The target is Thioredoxin-T from Drosophilinae.

Target sequence: MVYPVRNKDDLDQQLILAEDKLVVIDFYADWCGPCKIIAPKLDELAHEYSDRVVVLKVNVDENEDITVEYNVNSMPTFVFIKGGNVLELFVGCNSDKLAKLMEKHAGVYTDEAADVKAVHIDGECIVDLTAESSESDNDNNNVNEVSAHDENAVLEH

Starting binder: SVDREIRKNMVLFNVKRQRAQYGAAEPDLMRLYESFLELREKFRRLEREIEELIKRASEEQRRRLEELLREAREMIRILSRIIERIEREARQ

Predicted complex (target, then binder):
């Protein structure tokens, strides 16, 4: 069962209650199409790993403070936490990758707390409307106007 | 600090930008427009604050502050383009 976090105090409580289990936080918004696409898979994984993983979700429109704290700049973002330490962030809605990351972190009790700050960015589900480096204005194109935005805003900081 | 305020407002901007990309079907464009106006004003205030801090900064501090200043100015530019596009579309 994916637990909807109500506020920062509630999140802190859930992190404590998780003890040494893996915590996965889904940062989402009600208007976010890709968030809706991956939600059924997250539900499935939450049931599959219910003995080892606590799965939470945070509505970014209702929890700006939590969203800022975790530096979430695009939805969906999945934050993997164990022992109060962020292990990894995954941005995107690729179901297979989400499943692999959950299996990776749910079955490992090594010293991964020392390897915090790994960030994985997957641009599959992310659209950068304001590509400040290379926005293609349709009146400015000289025929190379396929959707050839260069790299993706997710990589920009 | 100004660094923290820049990061916070960039997060808030990026969330609103993504909402705009999905067509913000119902509360509507006007509320997003007002949010973008507020964010641009916040970055303009940060720009002025950083400019004042640079006047008193050591050489090491100045380099970091100049980087933050550039980021704030870029955010103002991006927000201005979004605001202008919304204003143009609203005239339709």
């Amino acid at each position: 069962m994916v637990y909807p976090v109500r506020n920062k105090d509630d999140l802190d409580q859930q992190l404590i209650l998780a003890e040494d289990k893996l915590v996965v936080i889904d940062f989402y918004a009600d208007w976010c199409g890709p968030c809706k696409i991956i939600a059924p898979k997250l539900d499935e994984l939450a049931h599959e790993y219910s003995d080892r993983v606590v799965v939470l979700k945070v509505n970014v429109d209702e929890n700006e403070d939590i969203t800022v704290e975790y530096n979430v700049n695009s939805m969906p973002t999945f934050v993997f936490i164990k022992g109060g330490n962020v292990l990894e962030l995954f941005v995107g809605c690729n179901s297979d990758k989400l499943a692999k990351l959950m299996e990776k972190h749910a079955g490992v009790y090594t010293d991964e707390a020392a390897d915090v700050k790994a960030v994985h960015i997957d641009g599959e589900c992310i659209v950068d409307l304001t590509a400040e480096s290379s926005e293609s204005d349709n009146d400015n194109n000289n025929v190379n106007e396929v959707s050839a935005h260069d790299e993706n805003a997710v990589l920009e900081h | 600090s100004v660094d923290r305020e820049i990061r916070k407002n960039m997060v808030l901007f990026n969330v609103k930008r993504q909402r705009a990309q999905y067509g913000a079907a119902e509360p509507d464009l006007m509320r997003l427009y007002e949010s973008f106006l507020e964010l641009r004003e916040k970055f303009r205030r940060l720009e002025r604050e950083i400019e004042e801090l640079i006047k008193r900064a050591s050489e090491e501090q100045r380099r970091r502050l100049e980087e933050l200043l550039r980021e704030a100015r870029e955010m103002i530019r991006i927000l201005s383009r979004i605001i202008e596009r919304i204003e143009r579309e609203a005239r339709q």

All structures and binding effects here are computed, and none has been tested by experiment.

## Step 1: Arg17 and Gln18

What happens with lysine in place of Arg17 and arginine in place of Gln18 in the binder's first helix?

Prediction: The pair is very harmful. Arg17 has no steady target contact, but Gln18 rests against the target's Trp31, Ser74 and Met75, hydrogen bonding to Ser74 and the Met75 backbone. The variant has no reliable pose. Losing those bonds is a plausible cause, though the edits are not separated here.

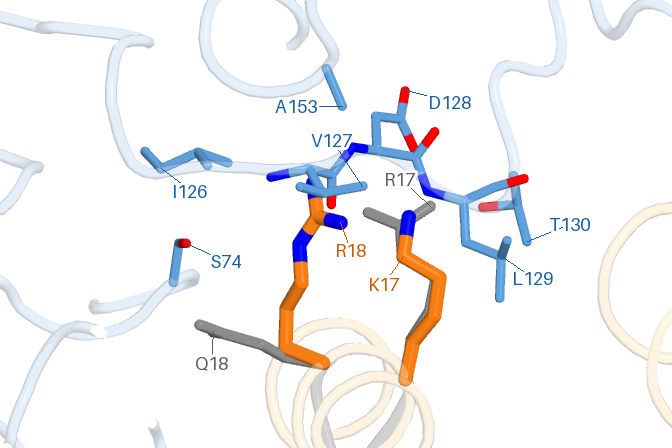
Lys17 and Arg18 overlaid on the earlier pose near target Ser74 and Val127, with old side chains gray, new ones orange and target residues blue. Dashes in these pictures mark polar contacts in a single prediction; the discussion ignores those that don't recur across predictions.

## Step 2: Arg19

How does the binder fare with isoleucine in place of Arg19?

Prediction: It is a far poorer predicted binder. Arg19, in the first helix, lies against the target's Trp31, whereas the variant cannot be placed with confidence. A long, flexible arginine may cover the aromatic ring in a way that short, branched isoleucine cannot.

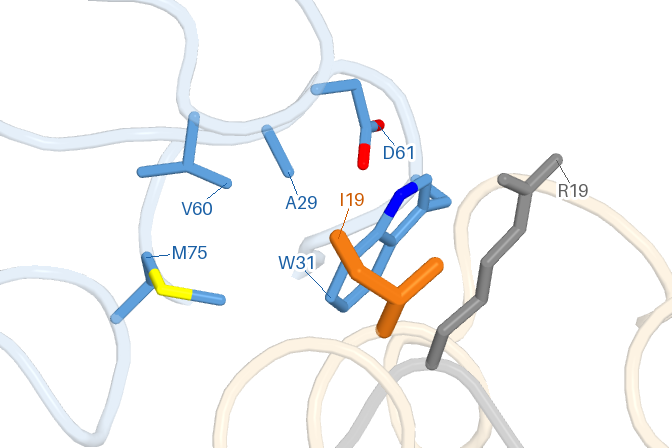
Isoleucine in place of Arg19, overlaid on the earlier pose near target Trp31, Val60 and Asp61.

## Step 3: Gln18

What does arginine in place of Gln18 do alone?

Prediction: It is very harmful, enough to account for step 1. Again no dependable pose emerges. Glutamine's neutral amide can both donate and accept hydrogen bonds at the target's Ser74 and Met75, while arginine is longer, charged and only a donor, so it probably fits poorly.

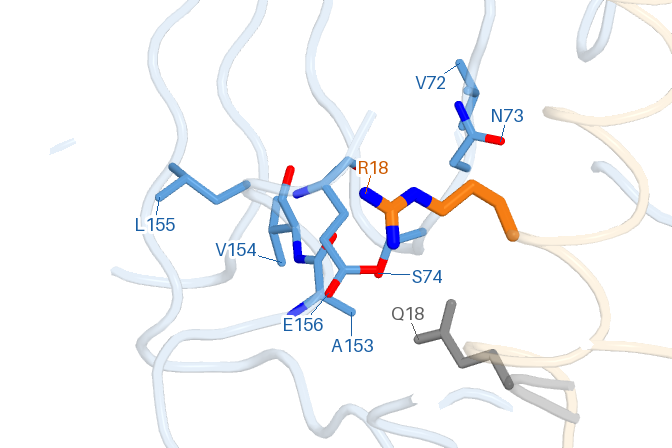
Arginine in place of Gln18, overlaid on the earlier pose near target Val72, Asn73 and Ser74.

## Step 4: Lys8 and Val11

What about arginine in place of Lys8 with histidine in place of Val11?

Prediction: Together they are very harmful. Both first-helix residues touch the target's Val68, and Val11 also meets Thr67 and Asn71. The variant lacks a convincing pose. A polar ring may crowd the space that valine fills, but either edit could be responsible.

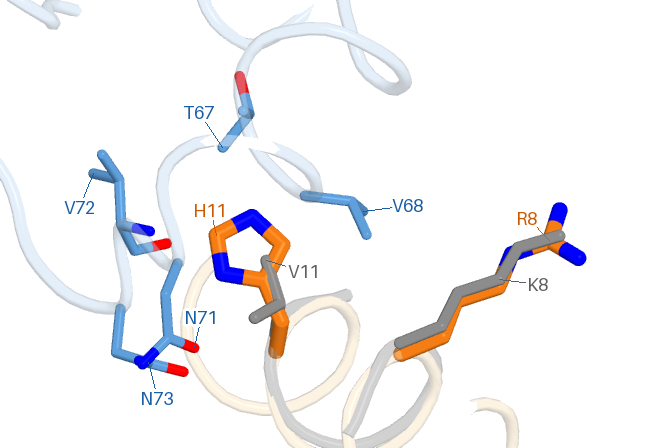
Arg8 and His11 overlaid on the earlier pose near target Thr67, Val68 and Asn71.

## Step 5: Leu32

Does methionine in place of Leu32, in the binder's second helix, matter?

Prediction: The edit is harmless but brings no clear gain. The pose shifts, yet neither hydrophobic side chain makes steady contact with the target. The starting design remains the running best.

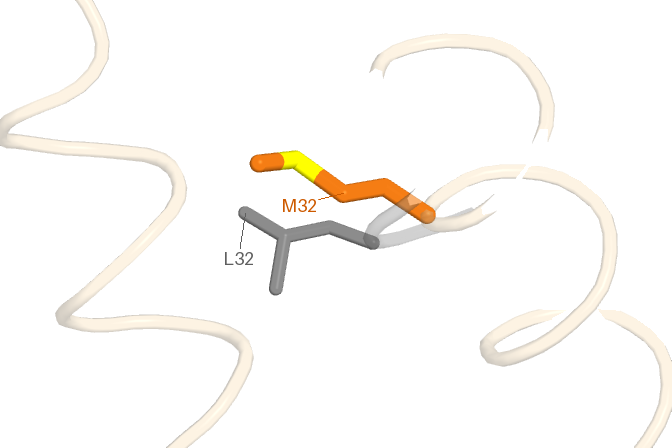
Methionine in place of Leu32, with no target residue close enough to draw.

## Step 6: Glu74

What follows from leucine in place of Glu74, in the binder's third helix?

Prediction: Modelled binding is about the same, and the edit is not kept. The binder moves, but neither residue engages the target consistently, which may be why removing the charge matters so little.

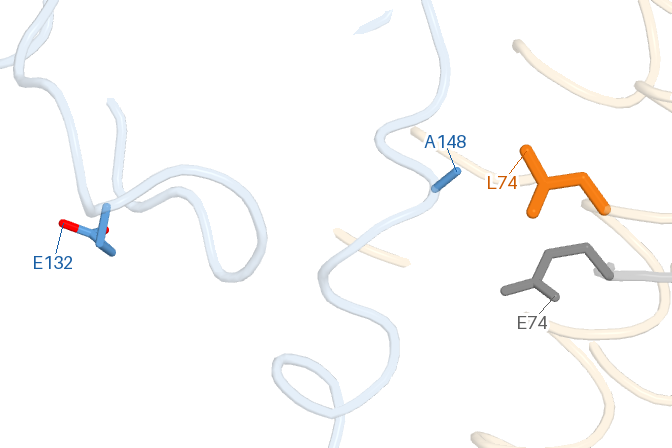
Leucine in place of Glu74, with target Glu132 and Ala148.

## Step 7: Arg7 and Arg17

How do phenylalanine in place of Arg7 and histidine in place of Arg17 affect the first helix?

Prediction: They make a much poorer predicted binder, with no trustworthy pose. Neither arginine has a steady target contact in the running best, so the contacts do not explain the loss.

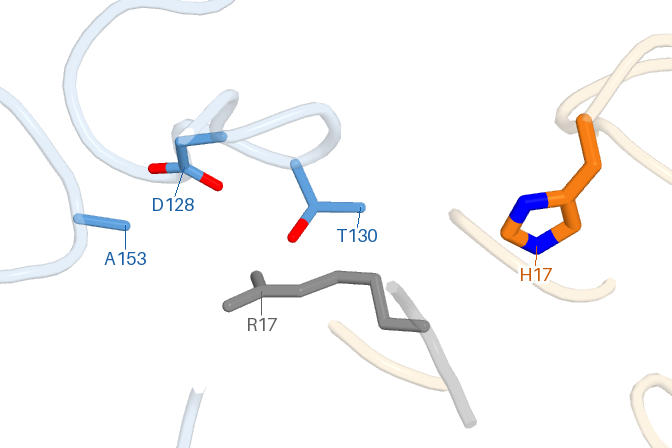
Histidine in place of Arg17, overlaid on the earlier pose near target Asp128, Thr130 and Ala153.

## Step 8: Lys8 and Val15

What comes of methionine in place of Lys8 and isoleucine in place of Val15?

Prediction: The pair is harmless, with no real advantage, and is not kept. Met8 touches the target's Val68 as lysine does, suggesting that the hydrocarbon stretch matters more than the charge. In a shifted pose, Ile15 keeps valine's contacts with the target's Trp31 and Met75 and also reaches Thr67 and Asn73. Broader contact need not improve a design.

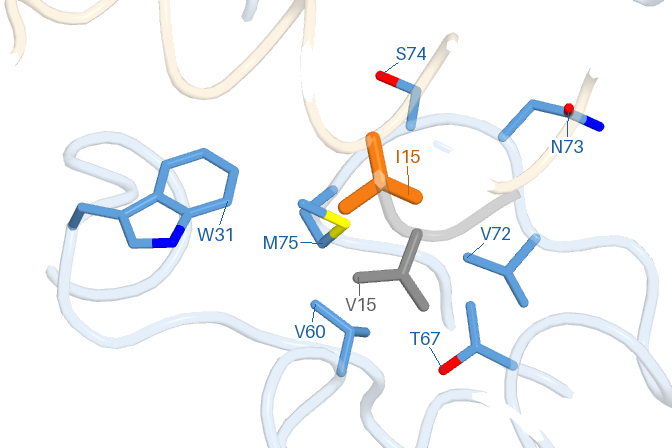
Isoleucine in place of Val15, among target Trp31, Thr67, Asn73 and Met75.

## Step 9: Asn14 and Arg17

What is the effect of glutamine in place of Asn14 and isoleucine in place of Arg17?

Prediction: The combination is very harmful. Asn14, in the first helix, touches and hydrogen bonds to the target's Asn73, while the variant finds no reliable pose. Glutamine's extra carbon could misplace the amide, although replacing Arg17 may also contribute.

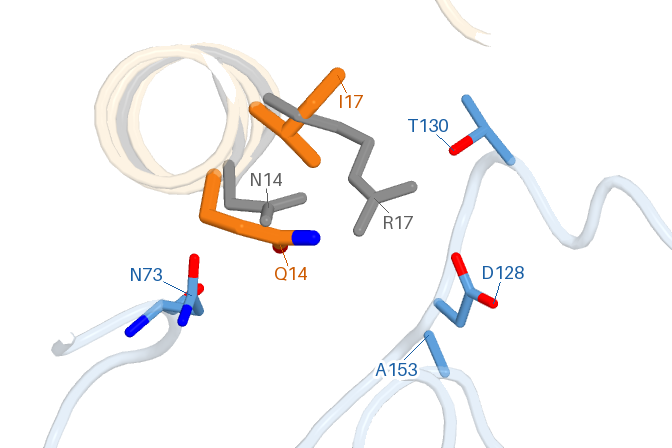
Gln14 and Ile17 overlaid on the earlier pose near target Asn73, Asp128 and Thr130.

## Step 10: Gln18 and Ile78

How does the binder respond to leucine in place of Gln18 and glutamine in place of Ile78?

Prediction: It becomes a far poorer predicted binder, and its placement is uncertain. Leucine cannot make glutamine's hydrogen bonds to the target's Ser74 and Met75; like the arginine result, this suggests the amide matters. Ile78, in the third helix, has no steady target contact, but a polar replacement might disturb the fold.

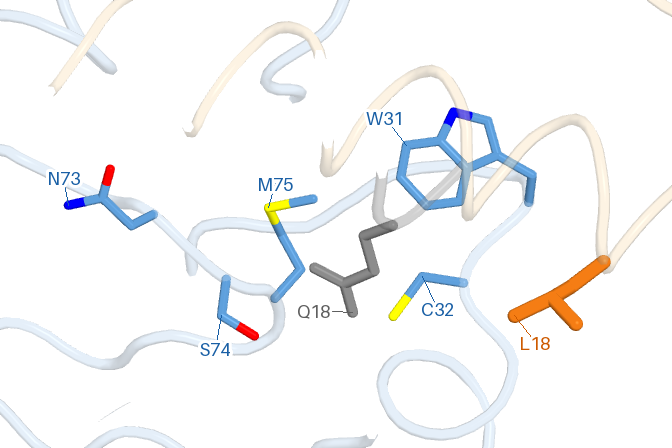
Leucine in place of Gln18, overlaid on the earlier pose near target Trp31, Ser74 and Met75.

## Step 11: Val11 and Arg81

What do threonine in place of Val11 and aspartate in place of Arg81 bring?

Prediction: They are harmful. As the pose shifts, Thr11 stays against the target's Thr67 and Val68, loses Asn71 and gains a hydrogen bond to Asn73. That bond may not repay the lost nonpolar contact. Position 81, in the third helix, has no steady contact either way, but its charge reversal could share the blame.

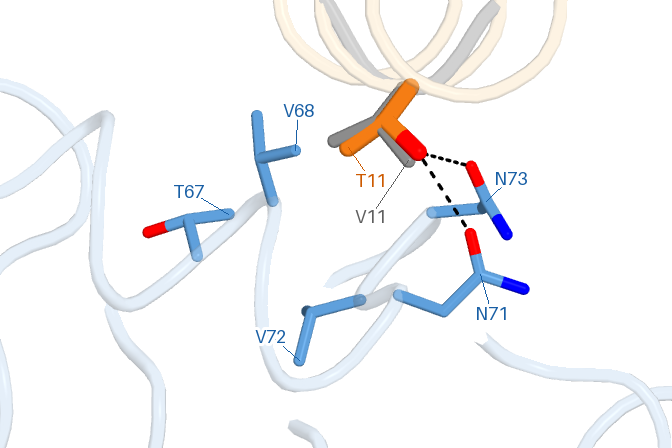
Threonine in place of Val11 near target Thr67, Val68, Asn71 and Asn73, with the old binder overlaid on the new pose.

## Step 12: Tyr22

What happens with leucine in place of Tyr22?

Prediction: This edit is very harmful. Tyr22, in the first helix, sits against the target's Trp31 and Pro34, and with leucine no convincing pose remains. Those rings probably suit a broad aromatic partner better than a smaller, branched one.

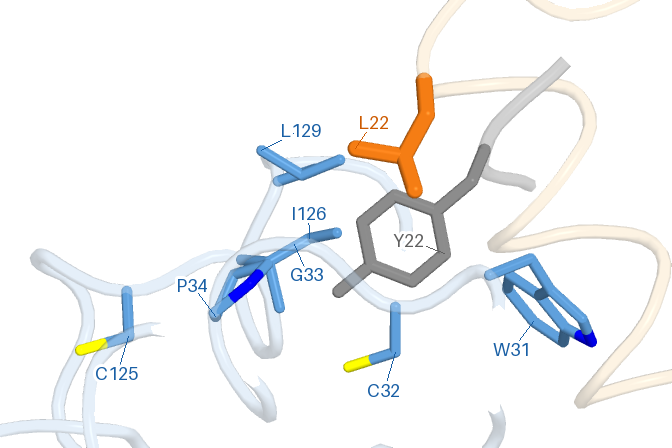
Leucine in place of Tyr22, near target Trp31, Gly33 and Pro34.

## Step 13: Glu34

What does proline in place of Glu34 do in the binder's second helix?

Prediction: It is helpful, and the variant becomes the running best. Neither residue contacts the target steadily, but the pose shifts, bringing the binder's Arg7 against the target's Asn71 and the binder's Tyr22 against Val127. Proline tends to bend helices, so it may act by reshaping the binder.

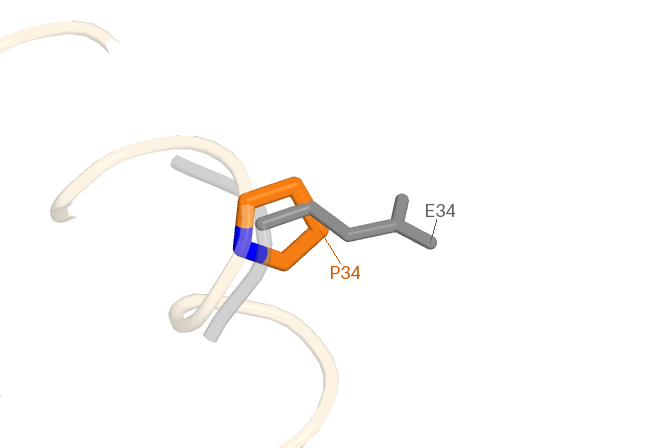
Proline in place of Glu34, with no target residue close enough to draw.

## Step 14: Lys16 and Ser35

How does the running best fare with arginine in place of Lys16 and aspartate in place of Ser35?

Prediction: The result is a better predicted binder, and both edits carry forward. Lys16, in the first helix, only grazes the target's Glu64, whereas the longer Arg16 forms a salt bridge with it. The pose shifts, and the binder's Tyr22 loses the target's Val127. The bridge is a likely contributor, though the second-helix edit, with no steady contact before or after, may also count.

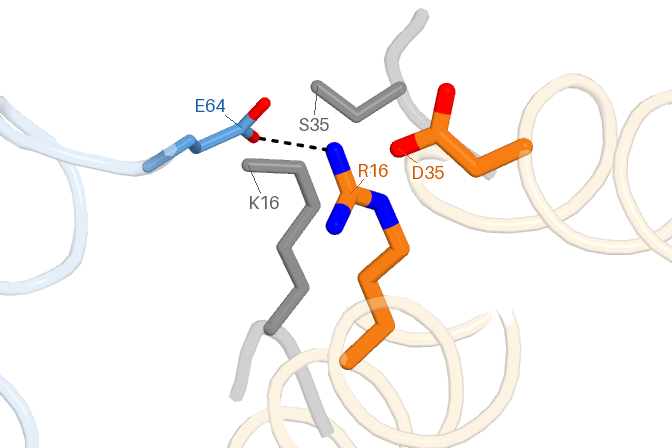
Arg16 and Asp35 in the binder, with target Glu64.

## Step 15: Leu32 and Glu59

What about methionine in place of Leu32 with glycine in place of Glu59?

Prediction: This pairing is harmful and is dropped. Neither position holds a target contact before or after, but the binder shifts and its Arg7 leaves the target's Asn71. Since Met32 is neutral in step 5, flexible glycine loosening the third helix is a plausible but unproven cause.

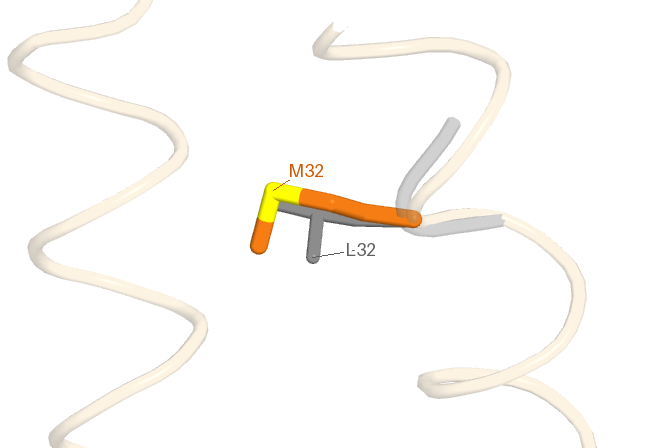
Methionine in place of Leu32, with the old binder overlaid on the new pose and no target residue close enough to draw.

## Step 16: Gly23 and Leu32

What follows from alanine in place of Gly23 with methionine in place of Leu32?

Prediction: The pair is very helpful, and both edits are kept. The pose shifts, but neither position has steady target contact before or after, so direct contacts do not explain the gain. Alanine favors helices and may steady the first helix beside the binder's Tyr22, though it is never tested without Met32.

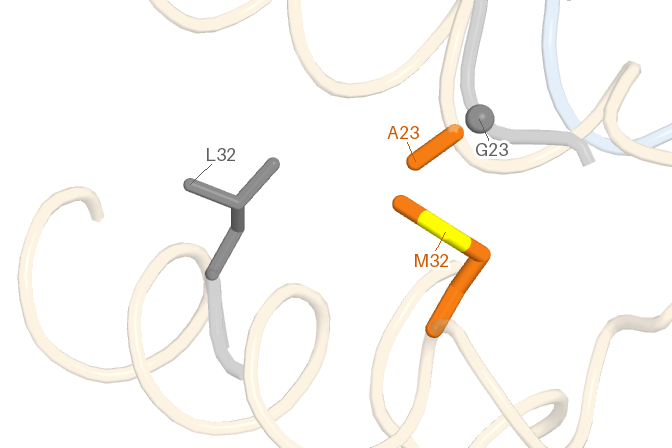
Ala23 and Met32 in the binder, with no target residue close enough to draw.

## The overall best

The step 16 design carries Arg16, Ala23, Met32, Pro34 and Asp35. It is a far better predicted binder than the start, with a confidently modelled interface.

Final binder: SVDREIRKNMVLFNVRRQRAQYAAAEPDLMRMYPDFLELREKFRRLEREIEELIKRASEEQRRRLEELLREAREMIRILSRIIERIEREARQ

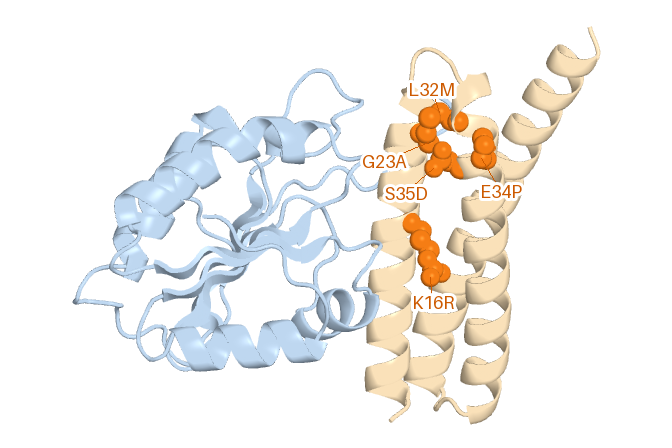
The final complex, with the target pale blue, the binder pale orange and side chains that differ from the start as orange spheres.

## What this target wants

The predictions favor an interface carried by the binder's first helix. Gln18 supplies an amide for the target's Ser74 and Met75 backbone. Long Arg19 and aromatic Tyr22 cover the target's Trp31, with Tyr22 also reaching Pro34 and, in the final model, Val127.

Compact, nonpolar Val11 meets the target's Thr67, Val68 and Asn71, and Val15 meets Met75. Lys8 and Leu12 offer hydrocarbon to the target's Val68. Polar partners complete the surface: binder Arg7 hydrogen bonds to target Asn71, Asn14 does so to Asn73, and Arg16 pairs with Glu64.

The models argue against arginine at binder position 18, isoleucine at 19 and leucine at 22. From paired edits, they also advise caution over leucine at 18, polar residues at 11, a longer amide at 14, replacing Arg17 and glycine at 59. They favor Pro34, and Ala23 together with Met32, so positions that make no steady target contact deserve attention too.